The target is a protein-tyrosine-phosphatase from Pseudomonadota.

Target sequence: MIHEVRPNLWIGSLQGASEALQKPHSSFTHAVSCIEICPRLRQGIVQLHIPVSDNPDESLLAHFQTVCEFINQAHQKQGKVIVHCEQGISRSAALIAAHLIQHEDMNVKQALLAVYSAKPAAKVNPWFVRDLVDWHQHHVLNS

Starting minibinder: VRRLSDEAERLFIEVLVELFPPDDGFEDFIDEFYRRTKDPRFYRRLRRAYRAHRAERRAARLAA

The two are predicted to dock like this:
Amino acid sequence: MIHEVRPNLWIGSLQGASEALQKPHSSFTHAVSCIEICPRLRQGIVQLHIPVSDNPDESLLAHFQTVCEFINQAHQKQGKVIVHCEQGISRSAALIAAHLIQHEDMNVKQALLAVYSAKPAAKVNPWFVRDLVDWHQHHVLNS
Amino acid sequence: VRRLSDEAERLFIEVLVELFPPDDGFEDFIDEFYRRTKDPRFYRRLRRAYRAHRAERRAARLAA
Repeated sequence: MIHEVRPNLWIGSLQGASEALQKPHSSFTHAVSCIEICPRLRQGIVQLHIPVSDNPDESLLAHFQTVCEFINQAHQKQGKVIVHCEQGISRSAALIAAHLIQHEDMNVKQALLAVYSAKPAAKVNPWFVRDLVDWHQHHVLNS
Repeated sequence: VRRLSDEAERLFIEVLVELFPPDDGFEDFIDEFYRRTKDPRFYRRLRRAYRAHRAERRAARLAA
């Protein structure tokens, strides 16, 4: 239910993230919850809530910078981050891809393939793929 | 919805064609996307790219 995409950067469903955070000796320190209603996770987790539904009228573009900053700040403190949505298929995958584009200078295809290599069931919906293309274009022009 | 540059739109189409492989669901998506955006140029470009990709894969399979 959860998969490691990069050192200390994991993708998961709500159920997978909840289960992982409740385990004895869980080393997770940070969570990004991309879901309509902010879930209650483990006490003491540093949580970022991104209230976005998985539908064509929604956009993640305005949230990519905030999520990237949150992940980077967590990793500067040696934190372990889980990025999840409801199913762990589209929203969370798109957020991690946006991070890889900014942090590793990947293009959209490279970033998506890196996520899909770690979680083969992941499939970013086309409207979020458009957000990633926009994000990458902005990153390239402003680098 | 912000308009993509021509270069970004080309990259978007490339990603869609390469990572959303042709099957029964993809053509339904193209039609739904057209209904939502009313962008006939994008629709034609995507369909053309999809068909070119399928033809290329078929040719590679026959050459093997």

All structures here are predicted, and every change in binding is a computational model's judgment of those structures, not a measurement.

## Mutant 1: Phe12 and Val15

Changing Phe12 to Tyr and Val15 to Ile, both in the binder's first helix, leaves the ranking about level with the incumbent, here the starting design. Tyr12 keeps the ring against target Val129, Arg130 and Val133 and adds a hydrogen bond to the Pro126 backbone. Ile15, like valine, meets target Val108 and Val129. The nonpolar packing is preserved without evident gain, and neither mutation is kept.

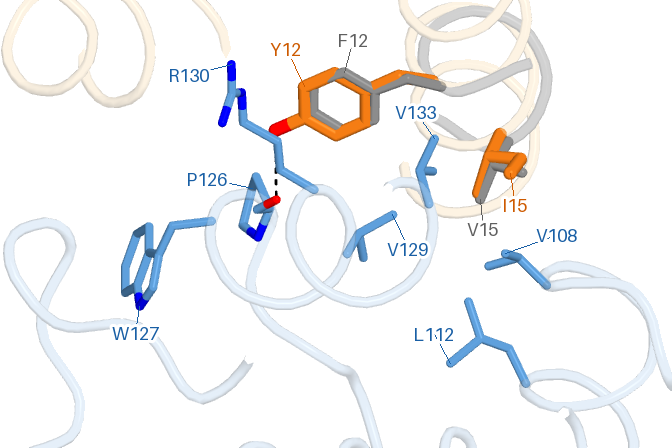
Phe12 to Tyr and Val15 to Ile near target Val108, Pro126, Val129 and Val133, with old side chains gray, new ones orange and target residues blue. These views use one predicted model apiece and draw its polar contacts as dashes; the description keeps to bonds found in a majority of the models.

## Mutant 2: Leu16

Leu16 to Glu, in the first helix, ranks worse and is dropped. Leucine rests on target Pro126, whereas glutamate lies against Lys123 in a shifted pose. Binder Phe12 also loses its packing on target Val129 and Arg130. A charge probably suits this nonpolar patch poorly, and new contacts near the binder's N-terminus do not compensate.

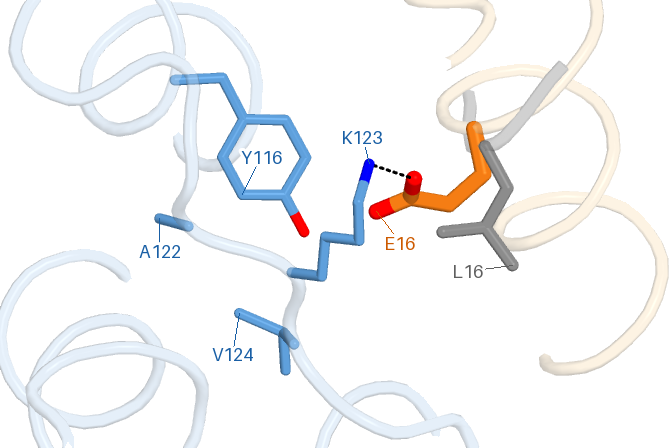
Leu16 to Glu near target Tyr116 and Lys123, with the old binder laid onto the new pose.

## Mutant 3: Phe12 and Phe29

Phe12 to Tyr, paired with Phe29 to Val in the second helix, ranks about the same as the incumbent. Tyr12 again bonds to the backbone of target Pro126. Val29 retains the phenylalanine's contact with Pro126 and also touches Trp127, so a smaller hydrophobic residue seems adequate here. The incumbent stays.

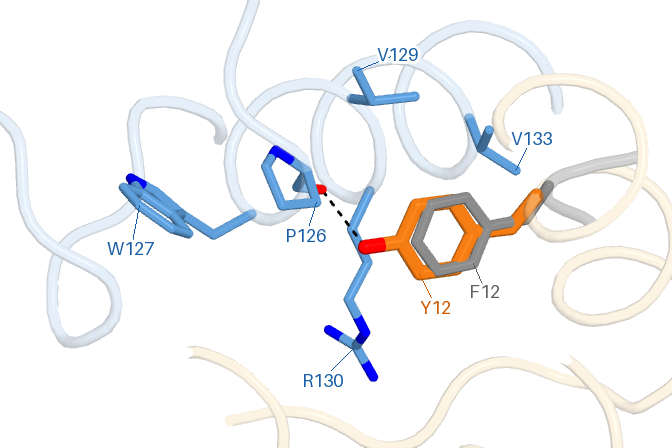
Phe12 to Tyr beside target Pro126, Val129, Arg130 and Val133.

## Mutant 4: Leu4 and Phe20

With Leu4 to Asn and Phe20 to Val, both in binder loops, the mutant is far inferior by the score and is discarded. Leu4 normally lies on target Arg130 and Asp134, while Phe20 spans Lys123 through Pro126 and reaches Val129. The mutant cannot be placed reliably on the target. Polar asparagine and short valine may each give up useful packing, but their effects cannot be separated.

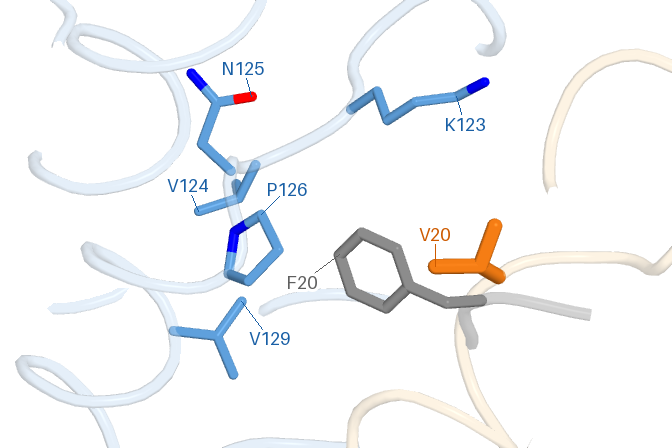
Phe20 to Val beside target Lys123 through Pro126 and Val129.

## Mutant 5: Phe33

Phe33 to Tyr, in the second helix, ranks far better. The phenylalanine has no consistent contact with the target, but tyrosine packs against Trp127 and Arg130 and hydrogen-bonds to Arg130. Binder Phe26 and Arg36 also gain contacts, with target Pro126 and Trp127 respectively. The added hydroxyl plausibly anchors the ring and helps seat this helix. This mutant becomes the incumbent.

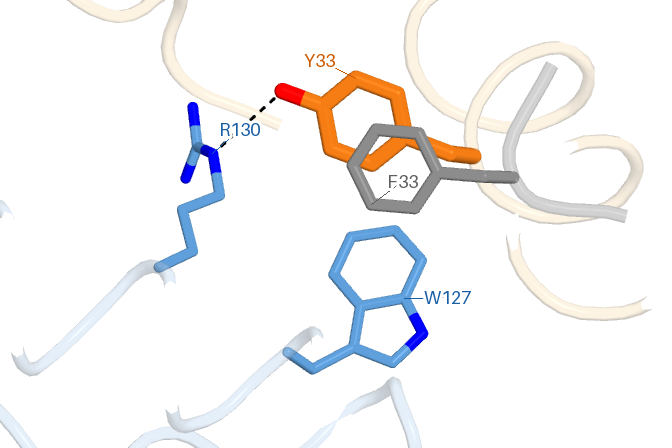
Phe33 to Tyr beside target Trp127 and Arg130.

## Mutant 6: Glu7 and Arg36

Combining Glu7 to Ile in the first helix with Arg36 to Pro in the second gives a far worse ranking. In the incumbent, Glu7 only grazes target Gln137, while Arg36 lies against Pro56 and Trp127 and forms a salt bridge with Asp57. The mutant yields no trustworthy binding pose. Proline lacks the backbone NH that a helix needs, which makes it the likelier cause, though it is not tested alone. Both mutations are dropped.

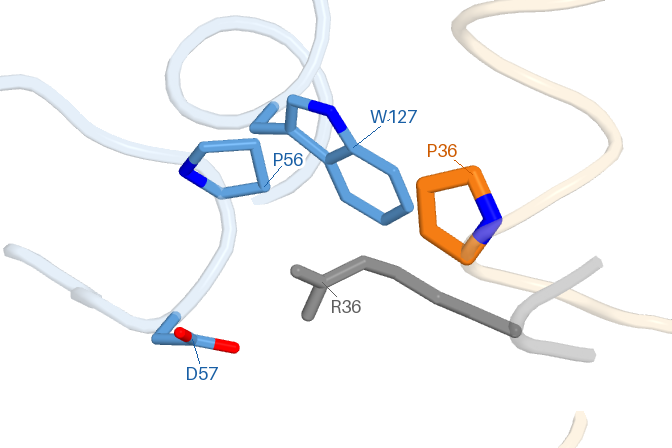
Arg36 to Pro near target Pro56, Asp57 and Trp127, with the mutant laid onto the earlier design's pose.

## Mutant 7: Leu11 and Ile30

Leu11 to Glu in the first helix, with Ile30 to Val in the second, is superior by the score. Leucine only skims target Val133, His136 and Gln137. Glutamate packs against Val108, Val133 and His136, and accepts hydrogen bonds from His136 and the Val108 backbone. Binder position 30 makes no lasting target contact in either form. Pairing a carboxylate with these donors is the likelier source of the gain, although the mutations are not separated. Both are carried forward.

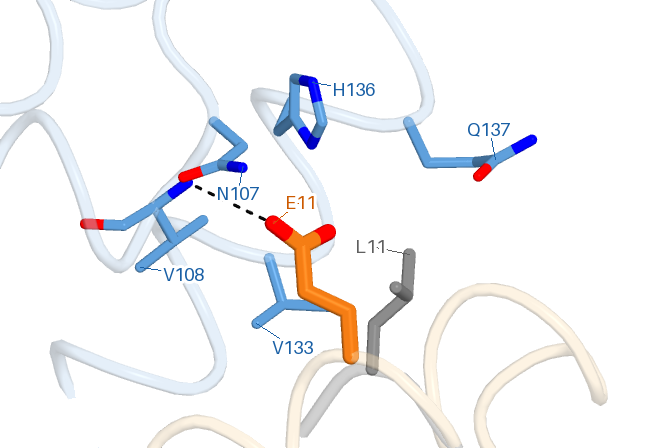
Leu11 to Glu among target Asn107, Val108, Val133, His136 and Gln137.

## Mutant 8: Asp24 and Arg36

The ranking hardly moves with Asp24 to Glu and Arg36 to Ala, both in the second helix. Neither acid at position 24 engages the target steadily. Alanine gives up the arginine's salt bridge to target Asp57 and its hydrogen bond to the Pro56 backbone, and only brushes Trp127. Binder Glu32 gains a hydrogen bond to that tryptophan, which may offset the loss. The incumbent is unchanged.

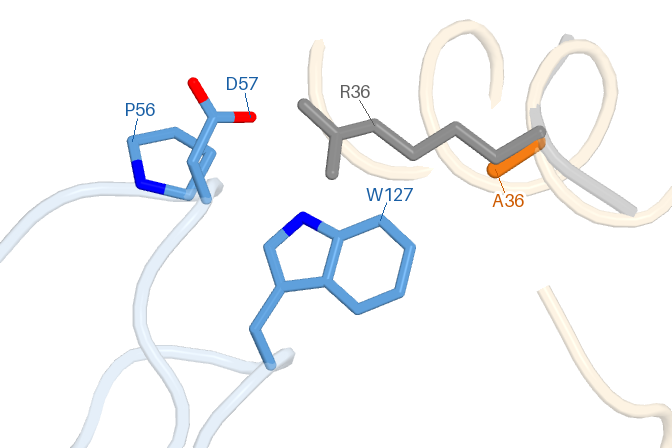
Arg36 to Ala near target Pro56, Asp57 and Trp127.

## Mutant 9: Arg2 and Phe20

A mutant carrying the loop mutations Arg2 to Pro and Phe20 to Arg is roughly tied with the incumbent and is not kept. Pro2 retains the backbone hydrogen bond to target Arg130, shedding both a salt bridge with Asp134 and a like-charge approach to Arg130. Arg20 loses the ring's contacts with target Pro126 and Val129. It still lies along Lys123, despite their shared charge, and bonds to the Val124 backbone. Gains and losses may cancel.

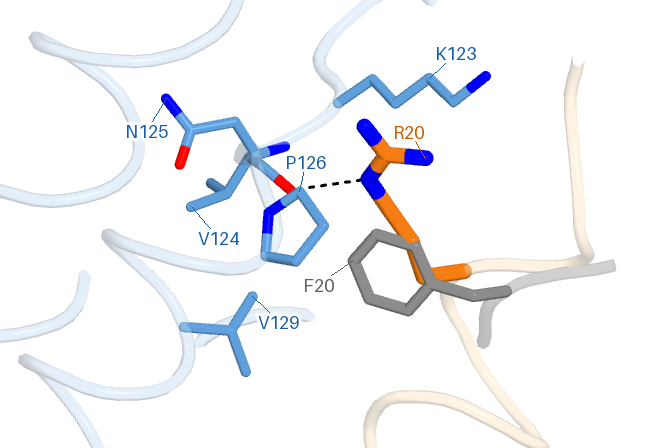
Phe20 to Arg beside target Lys123 through Pro126 and Val129.

## Mutant 10: Phe29 and Glu32

Phe29 to Asp together with Glu32 to Ala, both in the second helix, ranks far worse and is rejected. Asp29 still touches target Pro126, but positions 29, 32 and 36 of the binder all lose their packing on Trp127. Since valine is tolerated at 29, the trouble may be a carboxylate against a nonpolar surface more than the loss of a ring.

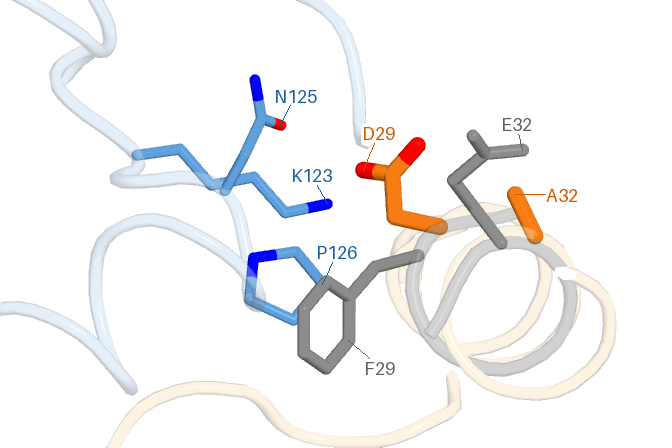
Phe29 to Asp and Glu32 to Ala near target Lys123, Asn125 and Pro126, with the old binder laid onto the new pose.

## Mutant 11: Arg36

On its own, Arg36 to Ala makes little difference to the ranking. The polar links to target Pro56 and Asp57 disappear, alanine stays against Trp127, and binder Glu32 again hydrogen-bonds to that tryptophan. The salt bridge thus appears dispensable, which suggests that mutant 6 suffers from something other than its loss. The incumbent keeps Arg36.

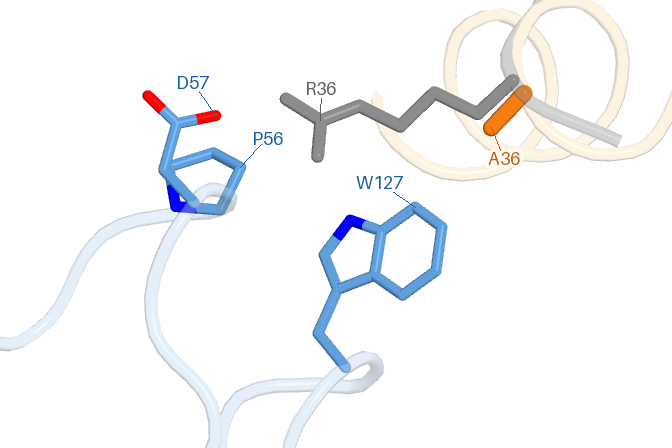
Arg36 to Ala alone, near target Pro56, Asp57 and Trp127.

## Mutant 12: Glu32

Glu32 to Ala alone ranks on a par with the incumbent and is not adopted. Glutamate rests against target Trp127 and alanine scarcely reaches it, so this contact seems to add little. That points to Phe29 to Asp as the main liability in mutant 10.

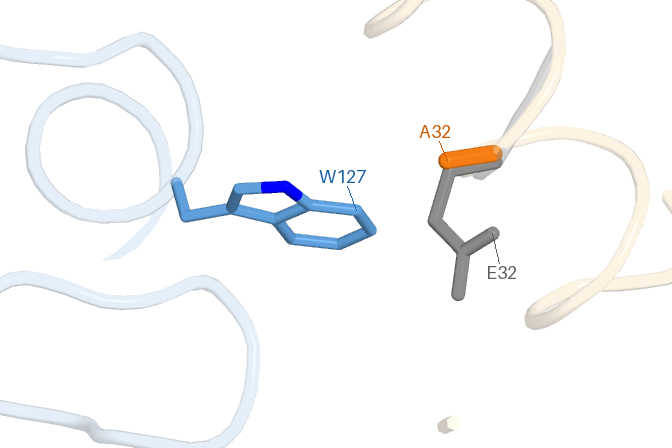
Glu32 to Ala beside target Trp127.

## Mutant 13: Val1 and Gly25

With Val1 to Met at the N-terminus and Gly25 to Thr in the second helix, the design ranks better. Valine hardly reaches target Arg130, while the longer, flexible methionine lies against both Arg130 and Trp127. Binder position 25 has no regular target contact before or after. The extra packing could explain the gain, but replacing a flexible glycine might also contribute. Both mutations enter the incumbent.

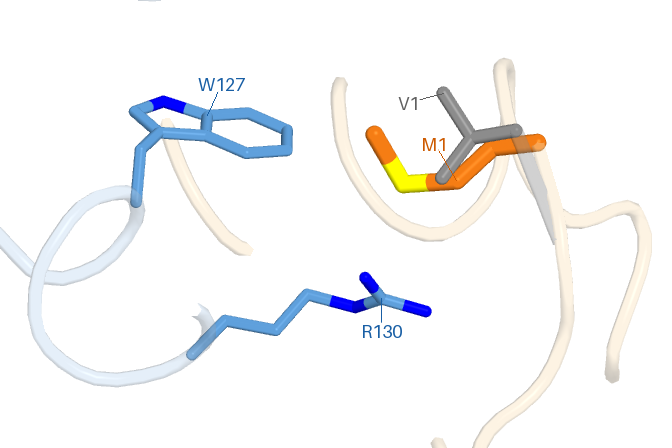
Val1 to Met beside target Trp127 and Arg130.

## Mutant 14: Ala8

Ala8 to Ser, in the first helix, is neither superior nor inferior to any clear degree. Alanine sits against target Gln137, whereas serine makes only glancing contact with Gln137 and Val133. Its hydroxyl gains no hydrogen bond to the target, and Ala8 stays.

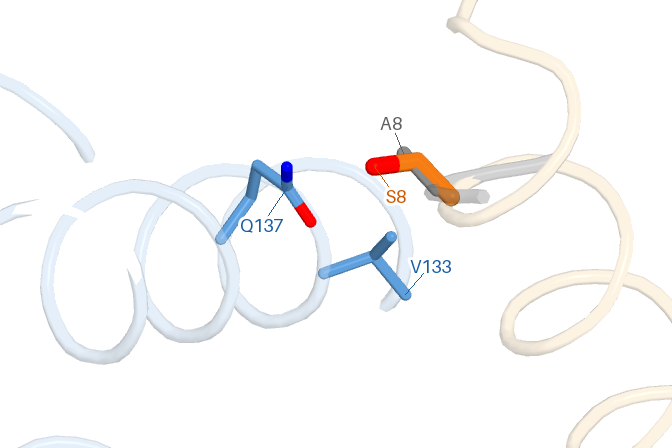
Ala8 to Ser near target Val133 and Gln137.

## Mutant 15: Leu16 and Glu32

Leu16 to Ile in the first helix plus Glu32 to Pro in the second is far inferior by the score. Isoleucine packs on target Pro126 and Val129, where the incumbent's leucine only grazes Pro126. Pro32, however, loses hold of target Trp127, as do binder Met1 and Phe29. Because alanine is tolerated at 32, a proline-distorted helix is a plausible cause, though Ile16 is not cleared. Neither mutation is kept.

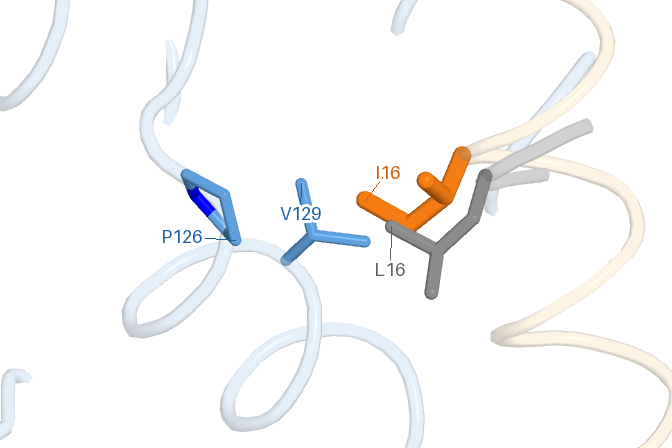
Leu16 to Ile beside target Pro126 and Val129.

## Mutant 16: Glu7 and Phe20

Glu7 to His in the first helix and Phe20 to Tyr in the loop after it leave the ranking essentially unchanged. Histidine, like glutamate, just brushes target Gln137. Tyr20 preserves the ring's packing on target Lys123, Pro126 and Val129 and adds hydrogen bonds to Tyr116 and the Val124 backbone. The contacts do not explain why this brings no gain. The incumbent stands.

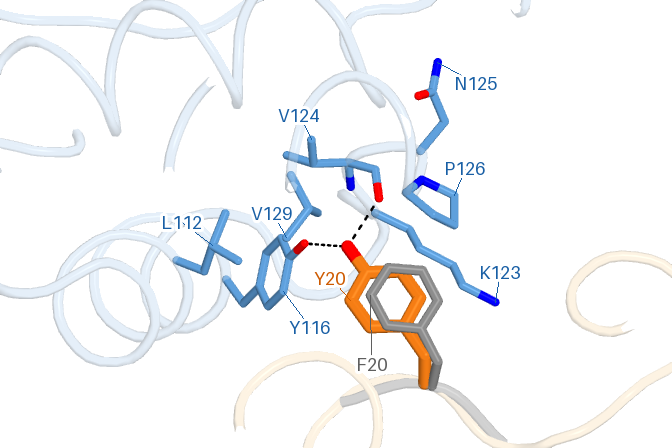
Phe20 to Tyr near target Tyr116, Lys123, Val124, Pro126 and Val129.

## The resulting design

The best design is mutant 13, which carries Val1 to Met, Leu11 to Glu, Gly25 to Thr, Ile30 to Val and Phe33 to Tyr. It ranks far better than the start, and its interface is predicted with confidence.

Final sequence: MRRLSDEAEREFIEVLVELFPPDDTFEDFVDEYYRRTKDPRFYRRLRRAYRAHRAERRAARLAA

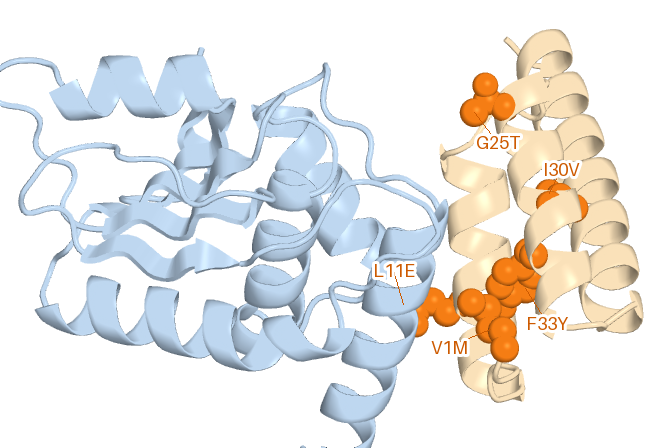
The final complex, with the target pale blue, the binder pale orange and side chains that differ from the start as orange spheres.

## What the target wants

The predictions favor covering target Trp127 and Arg130. Tyrosine at binder position 33, which both packs and hydrogen-bonds there, is the only gain traced to a single mutation. Methionine at position 1 reaches the same pair, and glutamate at 11 suits target His136 and the Val108 backbone, though each improves the ranking alongside a second mutation.

Around these, the predictions favor nonpolar packing from binder positions 12, 15, 16, 19 and 29 on target Val108, Leu112, Pro126, Val129 and Val133. Phenylalanine or tyrosine serves at 12. Position 20 appears to accept a large side chain, whether Phe, Tyr or Arg, along the target's Lys123 loop. The side chains of binder Glu32 and Arg36 are each dispensable, and extra hydrogen bonds do not always help.

The predictions argue against acids at binder positions 16 and 29, beside target Pro126, and against the combination of Asn4 and Val20. Proline in the second helix also looks best avoided, since both mutants that carry one there rank far worse.